The starting design is an antibody Fv, with chains VH and VL, modelled against the antitoxin VbhA domain-containing protein from Pyrodictiaceae.

Target: MRPWADPMARGIHPDPAVERAVREVRAVRERIGALLTLARRARAAGRGDEAERILDDFFEGRIGYETARKKLERLAEC

Starting design: VH: EVHLVESGGALVKPGGSLKLSCAASGFKVNRNFSSWVRQTPDKRLEWVATILLNEDYTYYPDSVKGQFTISRDNAKNTLYLQMSSLKSEDTAMYYCSIPNQNLRPYWGQGTSVTVSS VL: DVLMTQTPLSLPVSLGDQASISCKSSQSLKDSDGDSFLEWYLQKPGQSPKLLVYKDLFQMSGVPDRFSGSGSGTDFTLKISRVEAEDLGTYYCFQLSVGTIAFGGGTKLEIK

Numbering is sequential along each chain. Binder residues carry VH or VL; unprefixed ones belong to the target. CDR-H2 covers D15 to A21, CDR-H3 reaches V25, V28 and F58 to E60, and VL lies along the helices bearing R29, L36 and L55. Every structure and binding outcome here is computed, not measured. Each round is compared with the parent sequence, the best design so far.

## Round 1: CDR-H1 and CDR-L3

What verdict would you give VH N32L with VL G99S?

Prediction: Favourable; binding goes up greatly.

VH N32 has no stable contact, whereas leucine rests against A21 and E24, plausibly covering helix surface that suits a nonpolar side chain. VL S99 only grazes the target, as glycine did, and VL S61 loses its hydrogen bond to D56. Neither substitution is tested alone; both are carried forward.

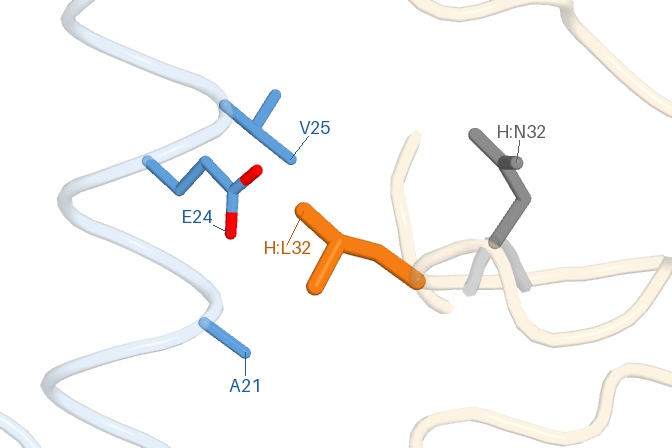
VH N32L beside A21, E24 and V25, with the old side chain gray, the new one orange and target residues blue. Only one of the repeated predictions is pictured each time, with dashes for its possible hydrogen bonds; a bond that most other predictions lack is treated as absent in the text.

## Round 2: CDR-L1

Is VL D35N with VL F37W better, worse or a tie?

Prediction: Better.

VL D35 makes no lasting contact. Asparagine, which can donate hydrogen bonds as well as accept them, bonds to T37, R40 and the G33 backbone, and touches L36. The larger ring of VL W37 keeps the contact with R29 and extends to I32. Either could contribute, and both join the parent sequence.

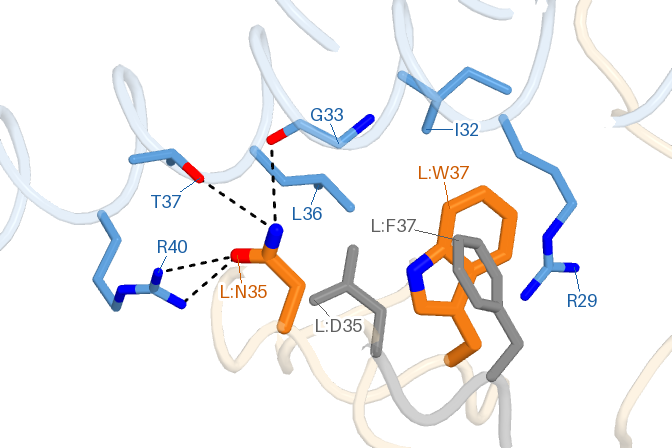
VL F37W and VL D35N with R29, I32, G33, L36, T37 and R40.

## Round 3: CDR-H2 and CDR-L2

Do VH Y57F, VL D56T and VL L57R make a poorer binder?

Prediction: Yes, a much poorer one.

Without its hydroxyl, VH F57 still lies against D15 but cannot hydrogen-bond to it. VL T56 gives up the aspartate's salt bridges to R40 and R43. VL R57 finds no stable partner where leucine brushed R43 and E52. The pose shifts, perhaps because this arginine-rich patch disfavours added positive charge. All are discarded.

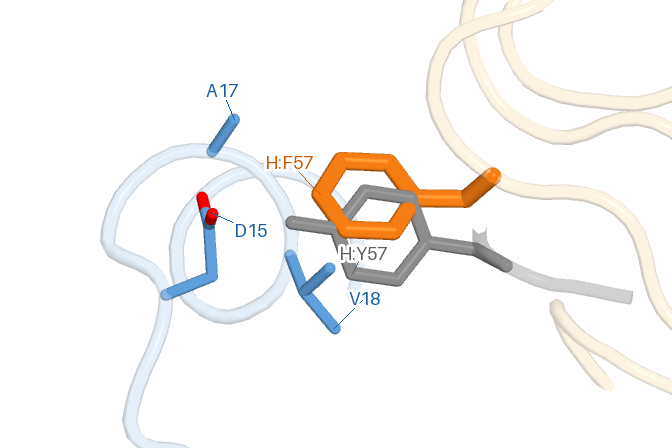
VH Y57F with D15, A17 and V18.

## Round 4: CDR-H3 and CDR-L1

Is VH N102Y with VL W37D a gain, a loss or neutral?

Prediction: A large loss.

The variant cannot be placed reliably, so its contacts are unknown. In the parent sequence, VH N102 bonds to the F58 backbone and sits against F58 and F59, while VL W37 covers R29 and I32. Tyrosine may be too bulky, and aspartate would replace a broad ring with charge beside I32. Neither is kept.

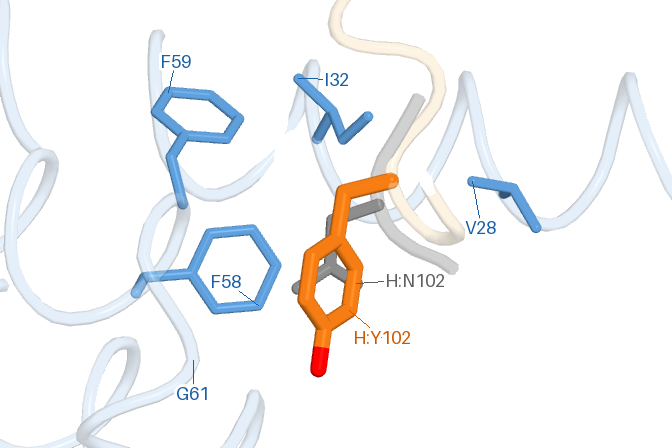
VH N102Y with V28, I32, F58, F59 and G61.

## Round 5: CDR-L2

How does VL F58R alter recognition of the target?

Prediction: Recognition worsens sharply.

The phenylalanine nestles among L36, A39, R43, E52 and L55. Arginine forms salt bridges with E52 and D56 and touches L55 and F59, but the pose moves and VL N35 loses G33 and L36. This lone substitution suggests that new salt bridges cannot replace the ring's nonpolar packing. Phenylalanine stays.

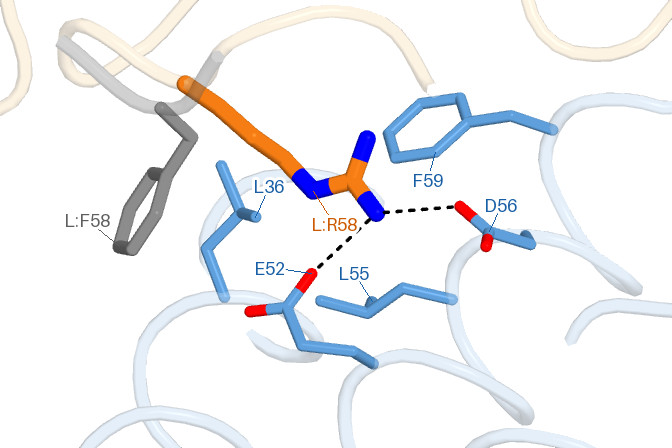
VL F58R with L36, E52, L55, D56 and F59, the old binder laid onto the new pose.

## Round 6: The VH loops

A colleague expects VH L32Y, VH L53P and VH L103I to weaken binding. Do you agree?

Prediction: Yes, binding is far weaker.

No trustworthy pose emerges. The original leucines meet E24 (VH L32), A17 and A21 (VH L53), and V25, V28 and I32 (VH L103). Tyrosine adds bulk, proline constrains the backbone and isoleucine branches nearer to it; any might spoil the fit. The leucines remain.

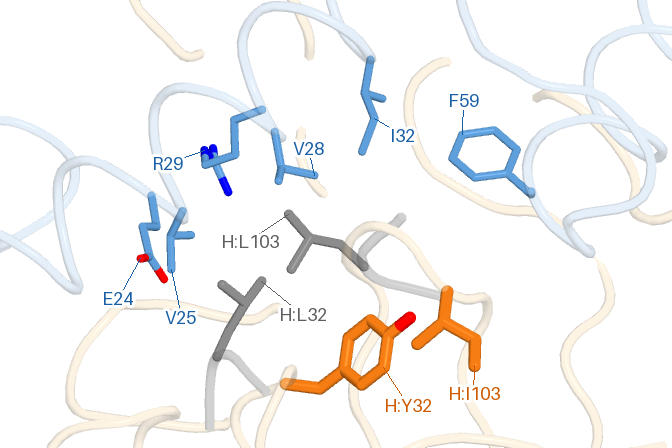
VH L103I and VH L32Y with E24, V25, V28, R29, I32 and F59, the variant laid onto the earlier pose.

## Round 7: CDR-H2 and CDR-H3

What is your verdict on VH L52Y with VH N100T?

Prediction: Neutral; binding is about flat.

VH L52 touches V18 and A21; the longer tyrosine reaches A21, V22 and V25. Meanwhile, VH T100 drops the asparagine's hydrogen bond to the F59 backbone. The effects may cancel, or both may be small. The parent sequence stands.

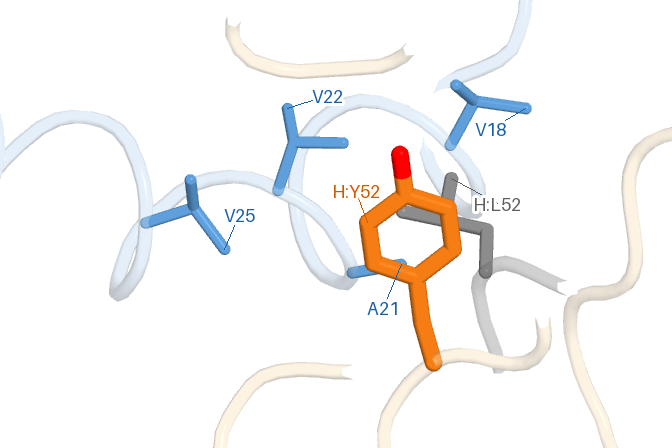
VH L52Y with V18, A21, V22 and V25.

## Round 8: CDR-L2

Would you tag VL K55Y as better, worse or a tie?

Prediction: Better.

Lysine touches only L36, while tyrosine spans I32, L36 and F59. An aromatic ring probably suits this hydrophobic patch better than a flexible, charged chain. Nearby, VH R104 gains a salt bridge to D56, and VL D56 loses its bridge to R40. The substitution is carried forward.

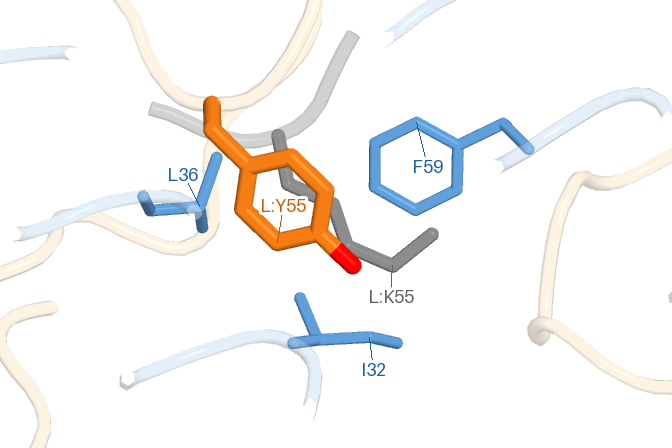
VL K55Y with I32, L36 and F59.

## Round 9: CDR-L2

Is the variant with VL L57F and VL Q59R a poorer binder?

Prediction: No, a roughly equivalent one.

VL F57 keeps the leucine's contact with R43 but not R40. VL R59 retains the backbone hydrogen bond to E52 and adds a salt bridge to it. CDR-L1 loses hydrogen bonds to R40 and G33, possibly offsetting that addition. Neither substitution is adopted.

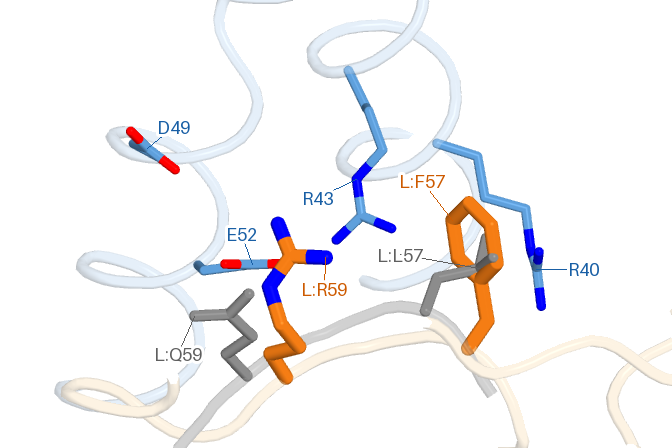
VL L57F and VL Q59R with R40, R43, D49 and E52.

## Round 10: CDR-H1 and CDR-L2

How would you label VH L32D with VL Y55R: gain, loss or neutral?

Prediction: A large loss.

VH L32 lies against E24 and V25; aspartate makes no stable contact and may be repelled by E24. VL R55 merely skims I32 and L36, losing the tyrosine's reach to F59. Both trade packing for charge, a likely cause, though their shares cannot be separated. Both are dropped.

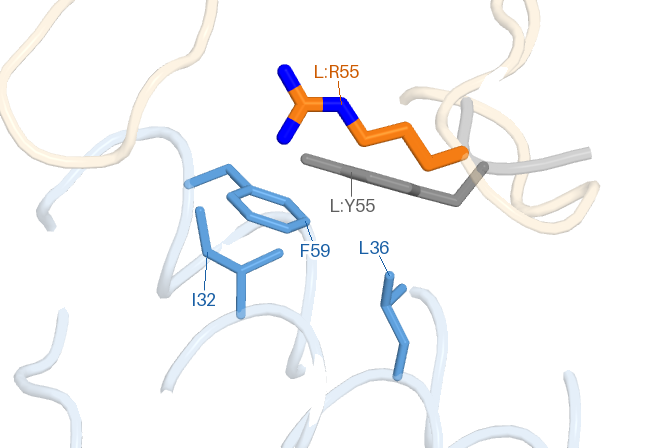
VL Y55R with I32, L36 and F59.

## Round 11: CDR-H2 and CDR-L1

What do VH Y59M and VL G34R do to recognition?

Prediction: Recognition is essentially unchanged.

Methionine loses the tyrosine's contacts with W4 and P7, and VL R34 finds no partner where glycine grazed R40. The pose shifts, letting VH E55 pair with R20 while VH R104 parts from D56. These exchanges may balance out. The parent sequence is retained.

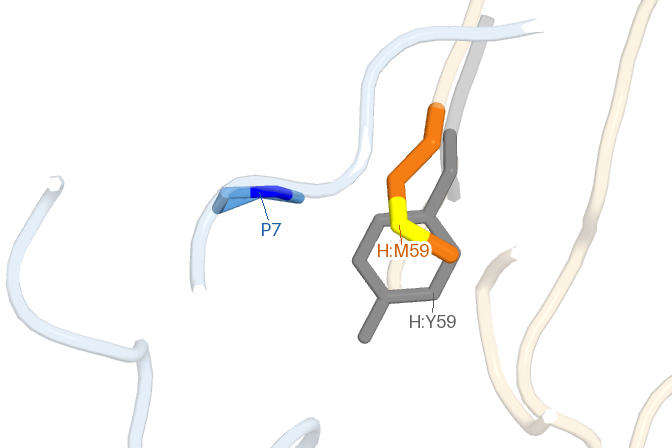
VH Y59M near P7, the old binder laid onto the new pose.

## Round 12: The VL loops

Your colleague thinks VL D33N, VL Q59L and VL S97F lower affinity. Is that so?

Prediction: No, the variant binds more strongly.

VL N33 and VL L59 preserve their predecessors' backbone hydrogen bonds, to R40 and E52 respectively. VL F97 bonds through its backbone to R29, where serine had no stable contact, and VL L96 does likewise. The side chains may help by settling the loops, but the contacts do not show how. All are carried forward.

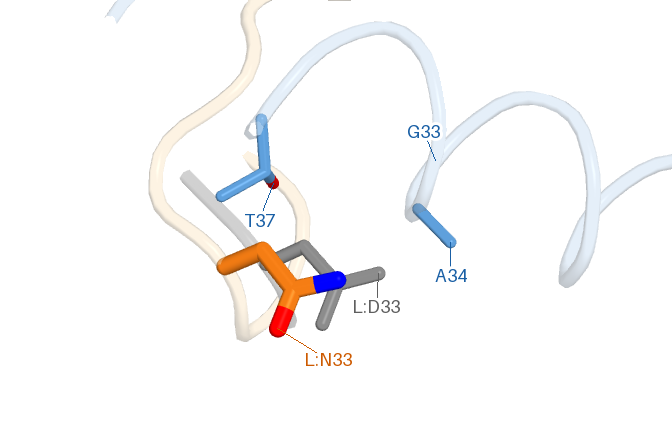
VL D33N with G33, A34 and T37.

## Round 13: CDR-H1 and CDR-H2

How do you judge VH N30R with VH E55A?

Prediction: Neutral; binding hardly moves.

Neither asparagine nor arginine at VH 30 engages the target. Unlike glutamate, the small VH A55 settles against A17 and V18, but VH L53 loses those same partners. Even new polar contacts to E24, from VH R31 and VH N54, bring no clear benefit. Neither substitution is kept.

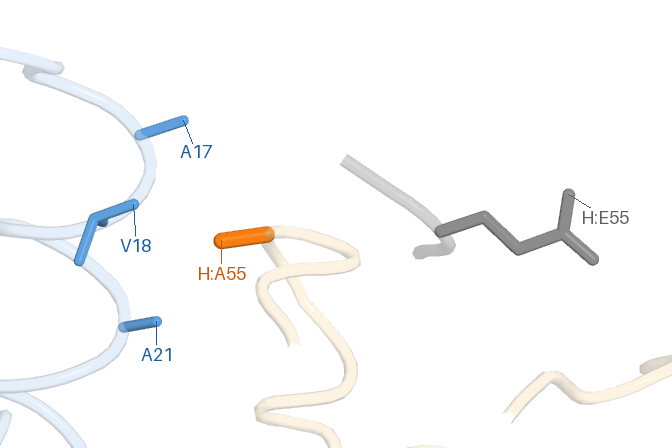
VH E55A with A17, V18 and A21, the old binder laid onto the new pose.

## Round 14: CDR-H3 and CDR-L3

Are VH Q101S, VH R104K and VL I101P together better, worse or a tie?

Prediction: Much worse.

VH R104 bridges D56 and E60; lysine keeps E60 and the packing against F59 but loses D56. Arginine's broader charged group may span these acids better. The other positions scarcely meet the target before or after, although serine and proline could alter loop shape. All are discarded.

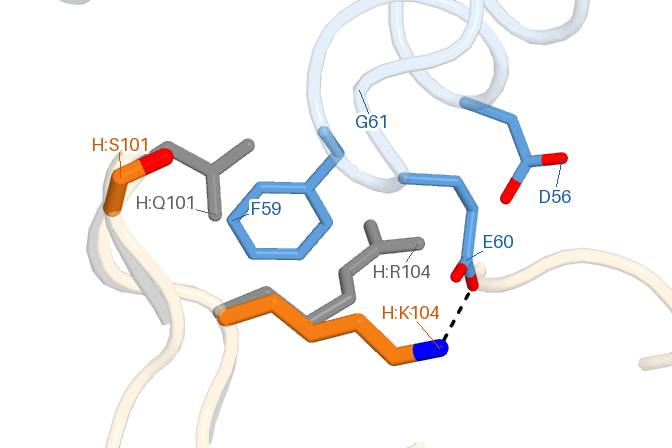
VH R104K and VH Q101S with D56, F59, E60 and G61.

## Round 15: CDR-H1

Does VH K28T make a poorer binder?

Prediction: No, a comparable one.

Neither lysine nor threonine has a lasting target contact, which probably explains why removing this charge matters little. The parent sequence stays.

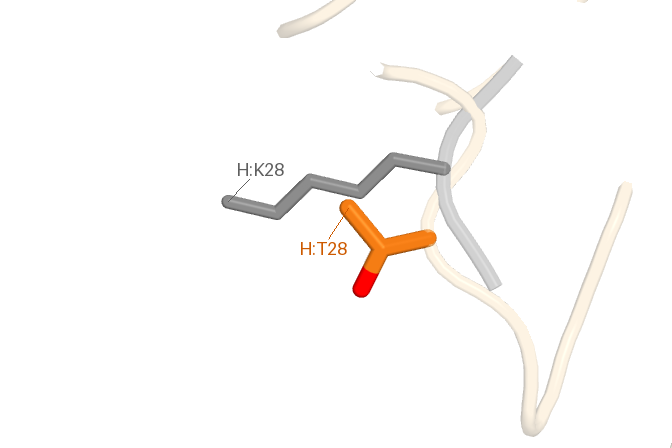
VH K28T, with no target residue close enough to draw.

## What the predictions favor

The best design comes from round 12 and is predicted to bind far better than the start, with a confidently modelled interface. It carries VH N32L and VL D33N, D35N, F37W, K55Y, Q59L, S97F and G99S.

Final design: VH: EVHLVESGGALVKPGGSLKLSCAASGFKVNRLFSSWVRQTPDKRLEWVATILLNEDYTYYPDSVKGQFTISRDNAKNTLYLQMSSLKSEDTAMYYCSIPNQNLRPYWGQGTSVTVSS VL: DVLMTQTPLSLPVSLGDQASISCKSSQSLKDSNGNSWLEWYLQKPGQSPKLLVYYDLFLMSGVPDRFSGSGSGTDFTLKISRVEAEDLGTYYCFQLFVSTIAFGGGTKLEIK

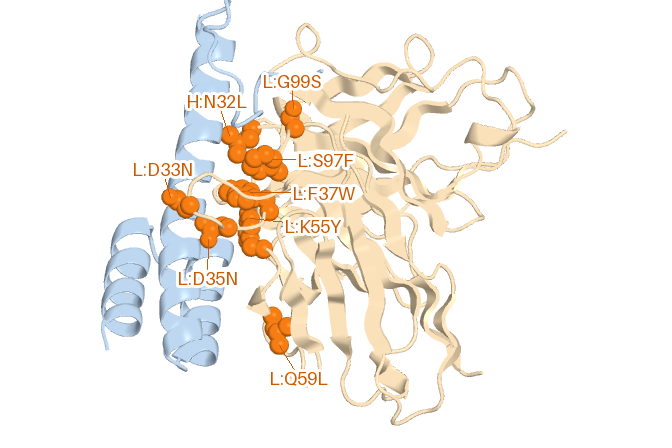
The final complex, target pale blue and binder pale orange, with side chains that differ from the start as orange spheres.

The predictions favor aromatic cover for the target's hydrophobic surface. Single substitutions give the clearest support: tyrosine at VL 55 over I32, L36 and F59, and phenylalanine at VL 58 among L36, A39 and L55. Grouped substitutions also suggest tryptophan at VL 37 and leucine at VH 32, 53 and 103, although VH L32 has no stable contact in the final model.

Around this core, the models favor well-placed polar groups: VL N35 for G33, T37 and R40, VH Y57 for D15, VH N102 for the F58 backbone, and VH R104 for D56 and E60. Avoid swapping the packing aromatics for charged side chains, and do not assume that an extra salt bridge will raise predicted affinity.